The target is a Halobacterial output domain-containing protein from Haloarculaceae, a family of salt-loving archaea; the sequence shown may be a single domain of it. The binder is a minibinder of 93 residues. Nothing here was measured: the complexes and every verdict on binding come from computational structure prediction.

Target sequence: MHTAPDASSTTPDLSTTLEKTDSVAETVVRAVAAVEDDPIEALPPLTTAVDPDALAALFGSETVGHVSFTYYGHTVVVSSSDDIAVY
Starting design: SEYVLKNGKYKFLLDIDDDYISLYIENENGNYIDASFDIKKAKRFPLIGPPGSSHYILNKIDDDEFEIEINGITYIVDKDDLLEVIIKLLFLQ

Predicted structure:
């Protein structure tokens, strides 16, 4: 029996957790570059899509929430739980 | 509501209820930022503006009043005026 009922999946192309030593901005850029199989230098600066300092503030506050934004043709979701997903 | 800023036209939607605050910003090309925060669990929320804008910290004072902190300056703003004040502050930068 061959069945592949994954049509309702909303699985990201890449999902990662922010490491203590990395910036949110660097992590987002690396993740999108990896999905595109492009060198990091080929991507536009993250500041063209979102304020990186505001993203960083999400992790250093009492905030519970998430930020979703478009970057380089992808939807990126950054969560206060330190999860980053690229769709 | 659609607004013309220094670097283009943007659509802004601010949604505040008992559970969350969210700010949605979309440019002419359909690129967007949507920030959503649980208002019951925290009082300070980073405001995420359009690309090239300063970030602001929003602080809930009570059900109808907010505090916006930018560049060491604090503004006290009624909930009903919040979106227009946010947009004006983003434009001033």
């Amino acid at each position: 029996m061959h069945t592949a009922p994954d049509a309702s999946s909303t699985t990201p192309d890449l999902s990662t957790t922010l490491e203590k030593t990395d910036s949110v901005a660097e992590t987002v850029v690396r993740a999108v570059a990896a999905v595109e199989d492009d060198p990091i230098e080929a991507l536009p600066p993250l500041t063209t899509a979102v304020d990186p300092d505001a993203l960083a503030a999400l992790f250093g506050s009492e905030t519970v929430g998430h930020v979703s934004f478009t970057y380089y043709g992808h939807t990126v979701v950054v969560s206060s739980s330190d999860d980053i997903a690229v769709y | 509501s659609e607004y013309v800023l220094k670097n283009g036209k943007y659509k802004f939607l601010l949604d505040i209820d008992d559970d969350y605050i969210s700010l949605y910003i979309e440019n002419e090309n359909g690129n967007y930022i949507d920030a959503s925060f649980d208002i019951k669990k925290a009082k300070r929320f980073p405001l995420i503006g359009p690309p090239g804008s300063s970030h602001y910290i929003l602080n809930k004072i009570d059900d109808d009043e907010f505090e916006i902190e930018i560049n060491g300056i604090t503004y006290i703003v009624d909930k009903d005026d919040l979106l227009e004040v946010i947009i004006k502050l983003l434009f001033l930068q």

The site on the target combines three surfaces. A helical stretch offers small and oily side chains, among them Thr48, Ala49, Ala54, Ala57 and Leu58. A loop from Gly60 to Val64 carries the acidic Glu62. An exposed strand edge, Gly65 to Thr70, presents its backbone, with Thr75 nearby.

The starting design laid its own strand, Asn31 to Asp38, along that edge. Backbone hydrogen bonds joined binder Tyr32, Asp34, Ser36 and Asp38 to target Thr70, Ser68, His66 and Val64. Between them, Ile33 packed on Val50 and Phe69, and Phe37 on Leu58 and Thr63. Farther along the binder, Ile48, Pro51 and His55 covered the helical part of the site. Substitutions were then tried one step at a time, each on the best design so far, called the parent.

## Step 1: A35Y/P46Y

Two small binder residues were exchanged for tyrosine. Ala35, in the edge strand, made only slight contact with target His66 and Val67. Pro46, in the next strand, lightly touched Ala54, Ala57, Leu58 and Thr63.

The double variant was a far poorer predicted binder, so the parent stayed. The model gave no reliable placement from which to read new contacts. Two large aromatic rings were probably too bulky for these close-fitting positions, though the pair cannot be separated.

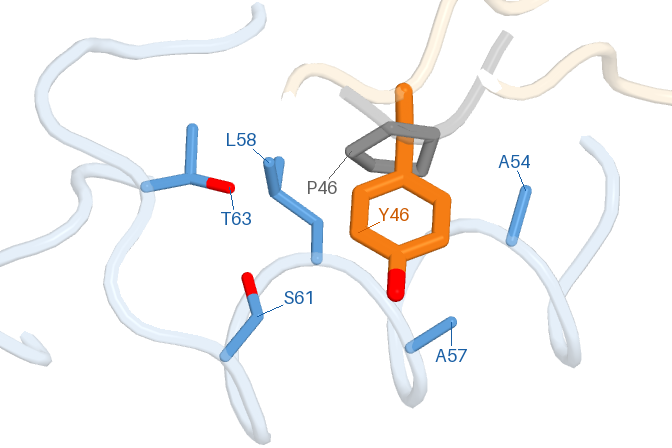
Close-up of P46Y, with the old side chain gray, the new one orange and target residues Ala54, Ala57, Leu58, Ser61 and Thr63 blue. Here and below, any dashes link polar atoms that lie close in one sampled model; the text follows the consensus of the predictions, so the two can differ.

## Step 2: F37P/S53N

Phe37, in the binder's edge strand, packed its ring on target Leu58 and Thr63. Ser53, in a loop, had only a light touch on Asp51. Proline replaced the first and asparagine the second.

This combination was computed to be strongly unfavorable, and the parent was kept. No dependable interface emerged. Proline is smaller than phenylalanine and has no aromatic ring, so lost packing on Leu58 is a likely contributor; the share due to S53N is unknown.

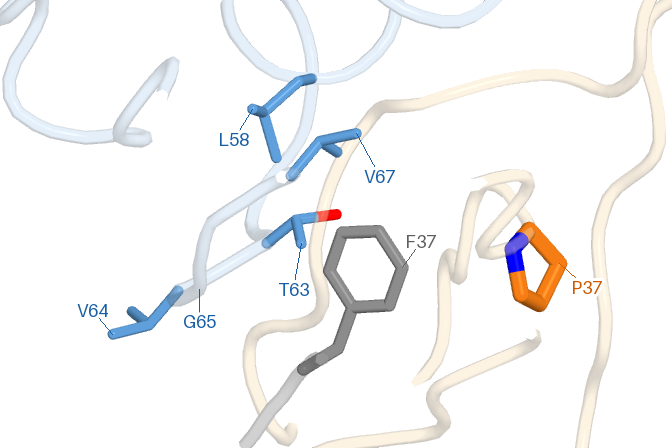
F37P laid onto the earlier design's pose, near target residues Leu58, Thr63, Val64, Gly65 and Val67.

## Step 3: I48F

Ile48 sits in a binder loop, where it packed on target Ala54 and Val67. Phenylalanine kept the oily character but added a larger, flat ring.

Predicted affinity decreased sharply, and the parent was unchanged. The predicted complex was too uncertain to show where the ring would go. Since both residues are apolar, size and shape are the likelier problem than polarity.

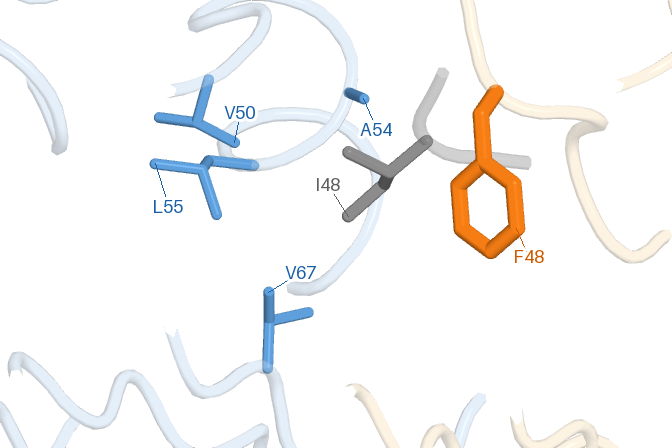
I48F laid onto the earlier design's pose, near target residues Val50, Ala54, Leu55 and Val67.

## Step 4: R44E/P51L

Arg44, in a binder strand near the target's loop, made a hydrogen bond to Thr63 through its backbone. Pro51, in a loop, packed on Thr48 and Ala49. The substitutions reversed the charge at 44 and put a more flexible oily chain at 51.

The variant ranked far worse than the parent, which carried forward. Its contacts could not be read with confidence. A glutamate at 44 would bring negative charge toward target Glu62, a plausible source of repulsion, but P51L may have contributed as well.

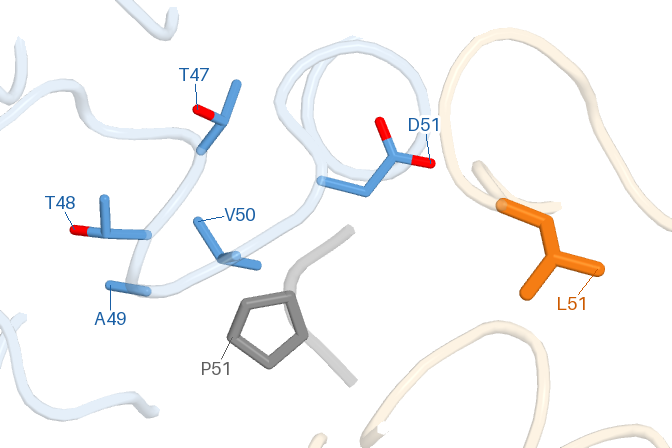
P51L laid onto the earlier design's pose, near target residues Thr47, Thr48, Ala49, Val50 and Asp51.

## Step 5: N31R

Asn31, at the start of the binder's edge strand, packed on target Thr70 and hydrogen-bonded to it. Arginine offered a longer, positively charged side chain in its place.

The change was predicted to destabilize the complex strongly; the parent remained. No trustworthy arrangement of Arg31 was obtained. The compact, neutral asparagine may simply suit Thr70 better than a long charged chain.

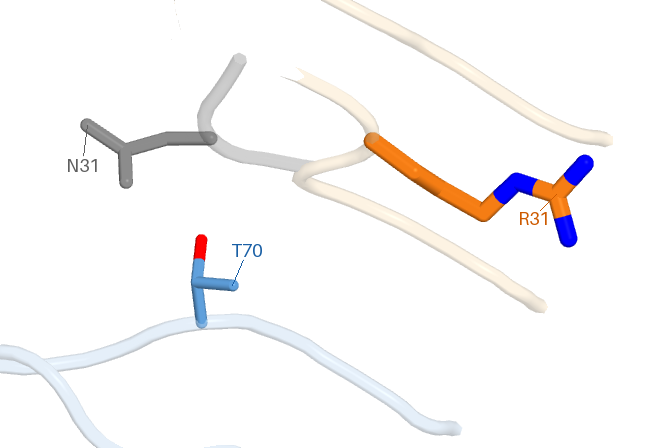
N31R laid onto the earlier design's pose, near target residue Thr70.

## Step 6: L47D

Leu47, in the strand that also holds Arg44 and Pro46, only brushed target Ala54. Aspartate made this position shorter and negatively charged.

The result was a much poorer predicted binder, and the parent stood. The model did not commit to a clear interface. With so little contact to lose, the likelier cost is placing a charge where an oily side chain had been.

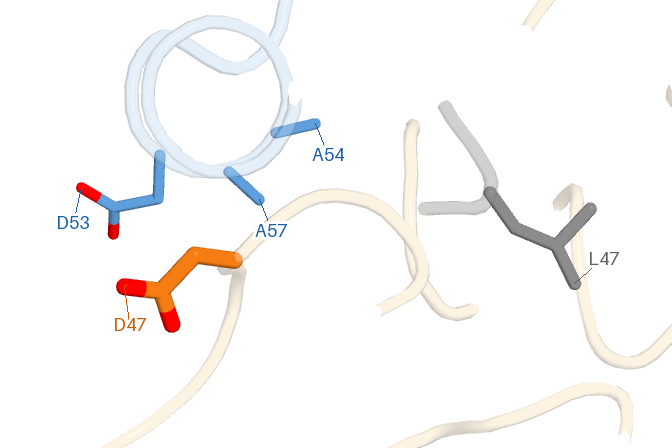
L47D laid onto the earlier design's pose, near target residues Asp53, Ala54 and Ala57.

## Step 7: S54T

Ser54 lies in a binder loop and had no lasting contact with the target. Threonine kept the hydroxyl and added one methyl group.

The variant ranked about level with the parent, which was retained. Thr54 made no stable target contact either. A small change at a position that does not touch the target would be expected to matter little.

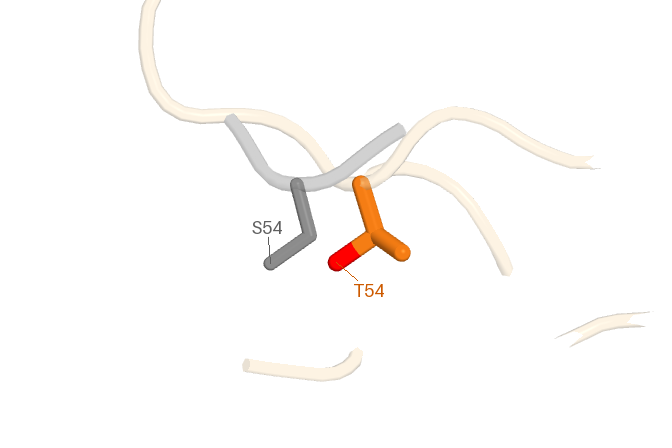
Close-up of S54T, with no target residue near enough to be drawn.

## Step 8: Y32W

Tyr32, in the middle of the strand pairing, packed on target Ser68, Phe69 and Thr70. It hydrogen-bonded to Ser68, and its backbone bonded to Thr70. Tryptophan brought a larger aromatic surface without the phenol hydroxyl.

Predicted affinity was essentially unchanged, so the parent stayed in place. Trp32 kept the packing and the backbone bonds, added packing on Thr75, and lost the bond to Ser68. Elsewhere, binder Tyr24 gained contact with His2 and Ala42 with Thr63. Wider aromatic contact may have offset the lost hydrogen bond.

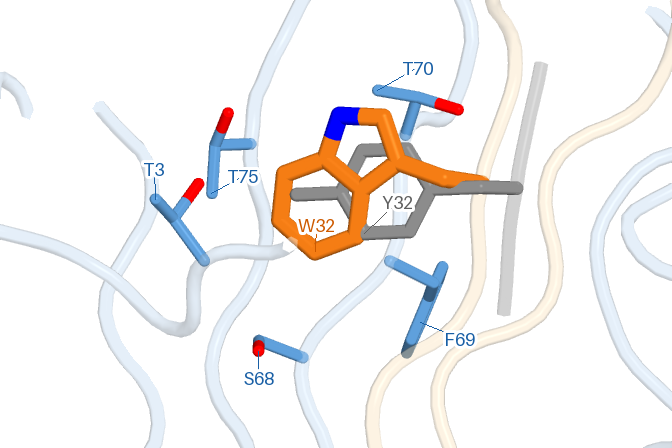
Close-up of Y32W with target residues Thr3, Ser68, Phe69, Thr70 and Thr75.

## Step 9: H55W

His55, in a binder loop, packed on target Ala54, close to the acidic Asp51 and Asp53. Tryptophan replaced it with a bulkier, less polar ring system.

This was computed to be highly unfavorable, and the parent did not change. The new ring had no confidently predicted position. Its extra size, beside a residue as small as Ala54, is a reasonable suspect.

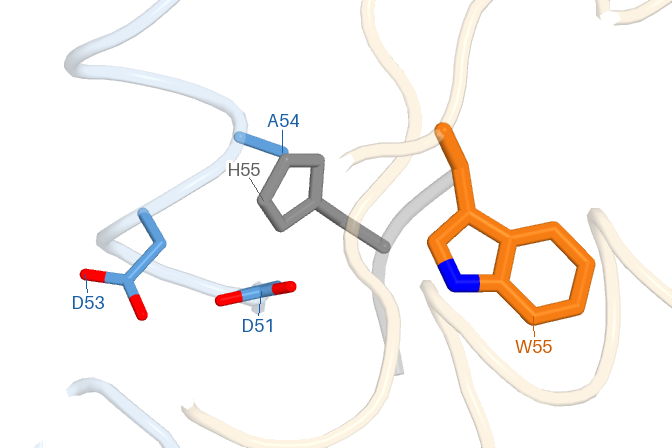
H55W laid onto the earlier design's pose, near target residues Asp51, Asp53 and Ala54.

## Step 10: Y32H/F37E

Both substitutions fell in the edge strand. Tyr32 packed on target Ser68, Phe69 and Thr70 and bonded to Ser68 and Thr70; Phe37 packed on Leu58 and Thr63. Histidine gave position 32 a smaller, more polar ring, and glutamate gave position 37 a negative charge.

The pair ranked far below the parent, which was kept. No reliable contacts could be assigned. Losing oily aromatic surface at two contact positions probably hurt, but the two effects remain entangled.

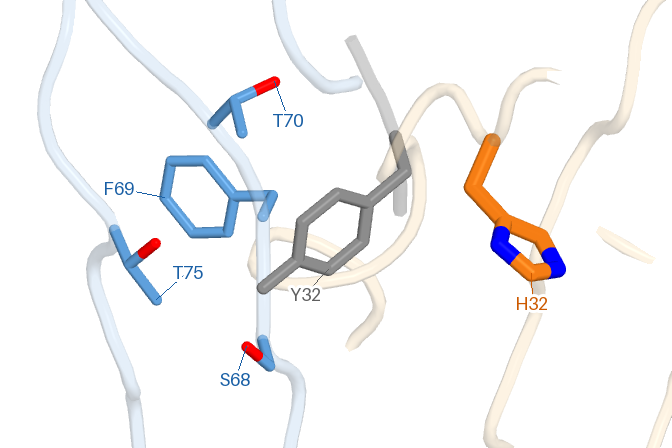
Y32H laid onto the earlier design's pose, near target residues Ser68, Phe69, Thr70 and Thr75.

## Step 11: P46M/P51N

Two binder prolines were replaced. Pro46 lightly met target Ala54, Ala57, Leu58 and Thr63, while Pro51 packed on Thr48 and Ala49. Methionine is longer and flexible; asparagine is polar.

Predicted binding weakened greatly, leaving the parent as it was. The model offered no settled picture of either new side chain. Swapping compact, rigid residues for more flexible ones may have loosened the fit, with the blame unassigned between them.

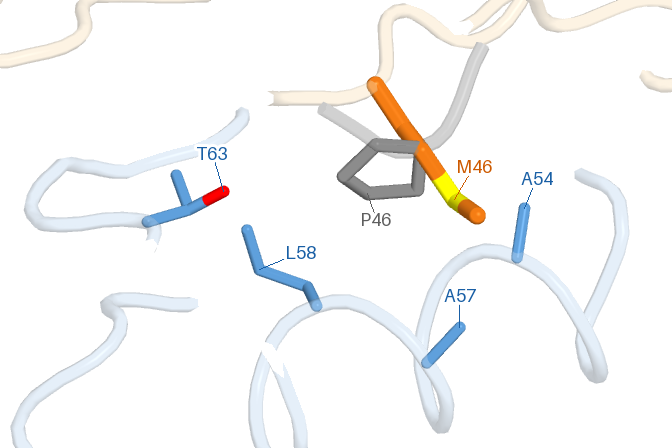
Close-up of P46M with target residues Ala54, Ala57, Leu58 and Thr63.

## Step 12: I33V/F37H

Ile33 packed on target Val50 and Phe69, and Phe37 on Leu58 and Thr63. Valine shortened the first side chain slightly; histidine made the second smaller and more polar.

The complex was predicted to be strongly destabilized, and the parent continued. Contacts at both positions became unreadable. Reduced oily surface is the simplest explanation, although the test does not show which position mattered more.

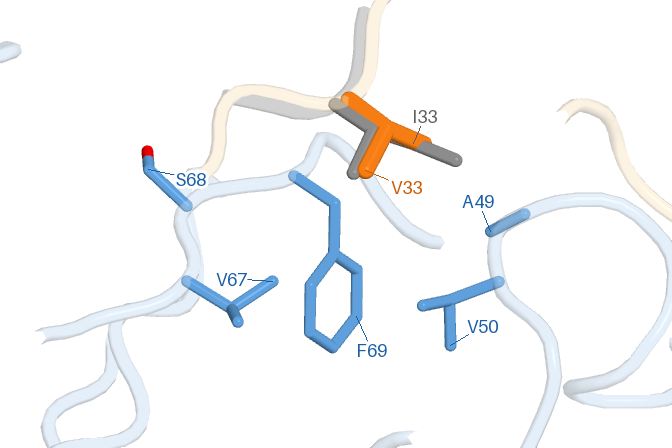
Close-up of I33V with target residues Ala49, Val50, Val67, Ser68 and Phe69.

## Step 13: L58I

Binder Leu58, not to be confused with the target's Leu58, sits in a strand and had no steady contact with the target. Isoleucine has the same size and oiliness but a different branching.

The variant was a better predicted binder and became the new parent. Ile58 still did not touch the target. Elsewhere, Ala42 now packed on Thr63 and Val64, and Arg44 formed a backbone-to-backbone hydrogen bond with Glu62. How a change at 58 would produce these gains is not explained by the contacts.

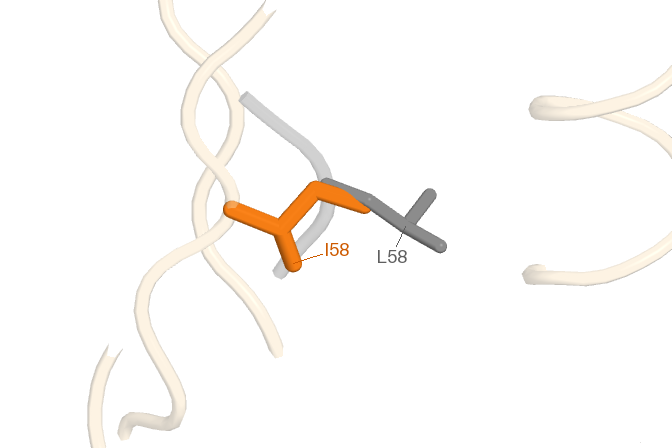
Close-up of L58I, with no target residue near enough to be drawn.

## Step 14: I33L/P46V

In the new parent, Ile33 packed on target Val50 and Pro46 on Ala57. Leucine and valine replaced them, both still oily but differently shaped.

Predicted affinity fell steeply, so the parent with Ile58 stayed. Neither new residue had a dependable placement. As oiliness was preserved, side-chain shape seems the more likely issue, at one position or both.

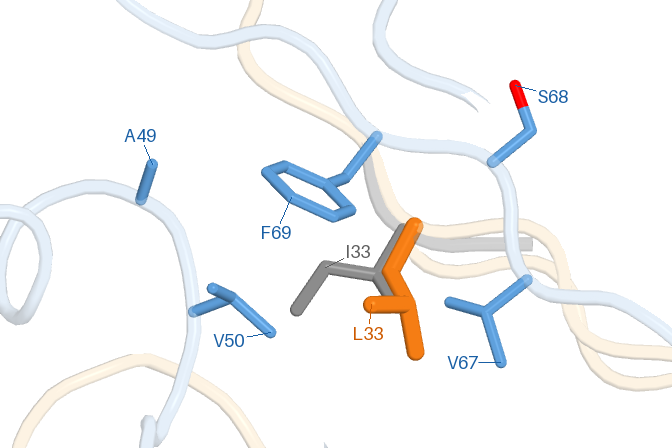
Close-up of I33L with target residues Ala49, Val50, Val67, Ser68 and Phe69.

## Step 15: D38M/S54R

Asp38, at the end of the edge strand, packed on target Val64 and shared a backbone-to-backbone hydrogen bond with it. Ser54 just reached Asp51. Methionine removed a negative charge, and arginine introduced a positive one.

The double variant ranked far worse, and the parent was retained. Met38 kept both contacts with Val64, while Arg54 found no steady partner. The binder's pose shifted, losing Tyr32's hydrogen bond to Thr75, Ala42's packing on Val64 and Arg44's backbone bond with Glu62. The contacts at 38 and 54 do not explain why.

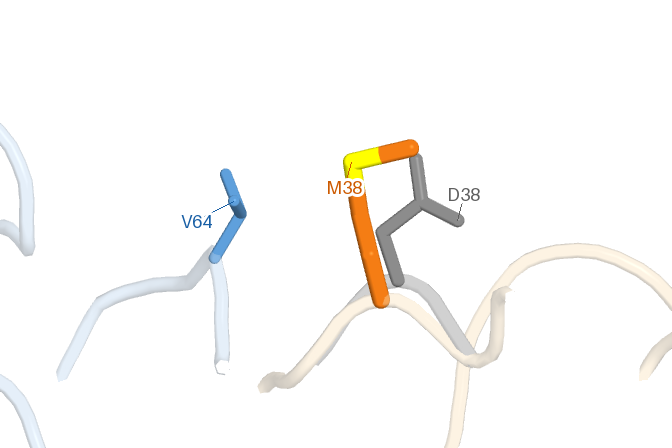
Close-up of D38M with target residue Val64.

## Step 16: Y32F/K43N

Tyr32 hydrogen-bonded to target Ser68 and Thr75, packed on Ser68, Phe69 and Thr70, and held Thr70 through its backbone. Lys43, in a loop, packed on Glu62 and bonded to it backbone to backbone. Phenylalanine removed only the hydroxyl; asparagine was shorter and uncharged.

Together they were computed to be favorable, and this design became the parent. Phe32 kept the backbone bonds to Thr70 and the packing on Ser68 and Phe69, whereas Asn43 had little contact with Glu62. The count of interactions does not account for the gain. Perhaps the hydroxyl cost more to bury than its bonds returned, but K43N was not tested alone.

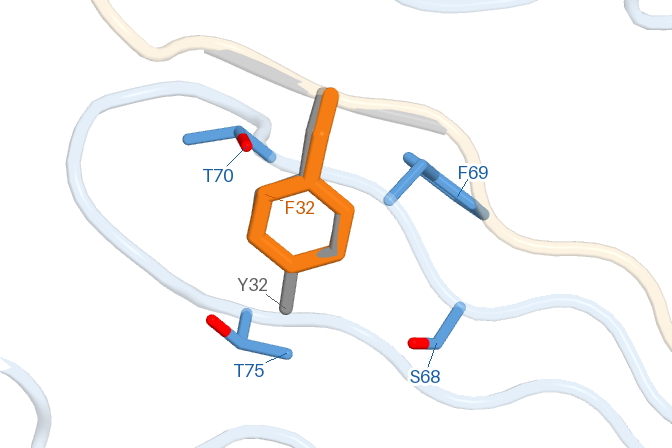
Close-up of Y32F with target residues Ser68, Phe69, Thr70 and Thr75.

## Step 17: A42S

Ala42, in the loop beside Lys41, packed on target Glu62, Thr63 and Val64. Serine added a single hydroxyl.

It proved a poorer predicted binder, and the parent held. Ser42 did gain a hydrogen bond to the backbone of Glu62 and still packed on Thr63 and Val64, while Lys41 gained packing on Val64. The cost of burying a polar group may have outweighed that bond.

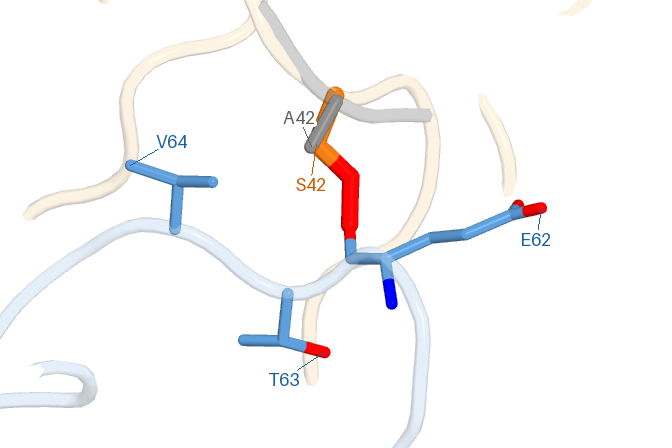
Close-up of A42S with target residues Glu62, Thr63 and Val64.

The overall best was therefore the design from step 16, carrying Y32F, K43N and L58I. It ranked far better than the starting design, and its interface was predicted with confidence.

Final design: SEYVLKNGKYKFLLDIDDDYISLYIENENGNFIDASFDIKKANRFPLIGPPGSSHYIINKIDDDEFEIEINGITYIVDKDDLLEVIIKLLFLQ

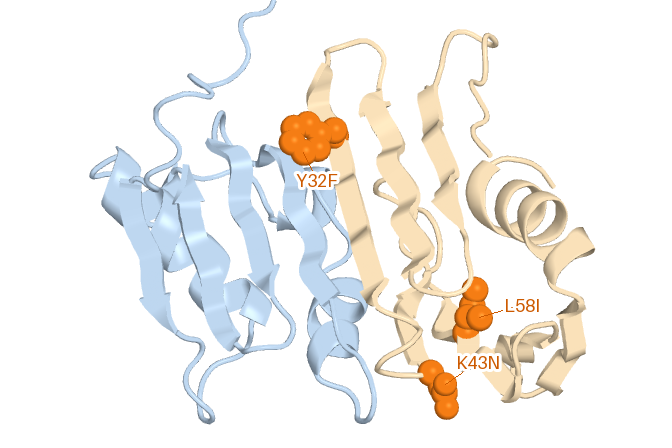
The whole final complex, with the target pale blue, the binder pale orange and the side chains that differ from the start as orange spheres.

## What this target wants from a binder

The predictions favor a strand laid along the target's edge, with binder residues 32, 34, 36 and 38 pairing by backbone with Thr70, Ser68, His66 and Val64. Position 32 wants a broad aromatic side chain: tyrosine and tryptophan scored alike, and phenylalanine was part of an improvement. Histidine appeared only in a failed pair.

Oily residues suit the positions facing the helical surface. Phe37 covers Leu58, Thr63 and Gly65, and every pair that replaced it did far worse. Ile33 on Val50 and Pro46 on Ala57 also look worth keeping, though they too were tested only in pairs. The evidence is cleaner for Ile48, where phenylalanine alone was strongly unfavorable.

Near the acidic loop, small Ala42 was preferred to serine. Arg44 suits Glu62 by charge and also bonds to Thr63 and to the backbone of Ala57; glutamate there failed alongside P51L. His55, which hydrogen-bonds to Asp51 in the final design, should not become tryptophan, nor Asn31 arginine.

Avoid added bulk beside the small helical residues, and avoid a negative charge at position 47. Finally, look beyond direct contact: L58I helped without touching the target.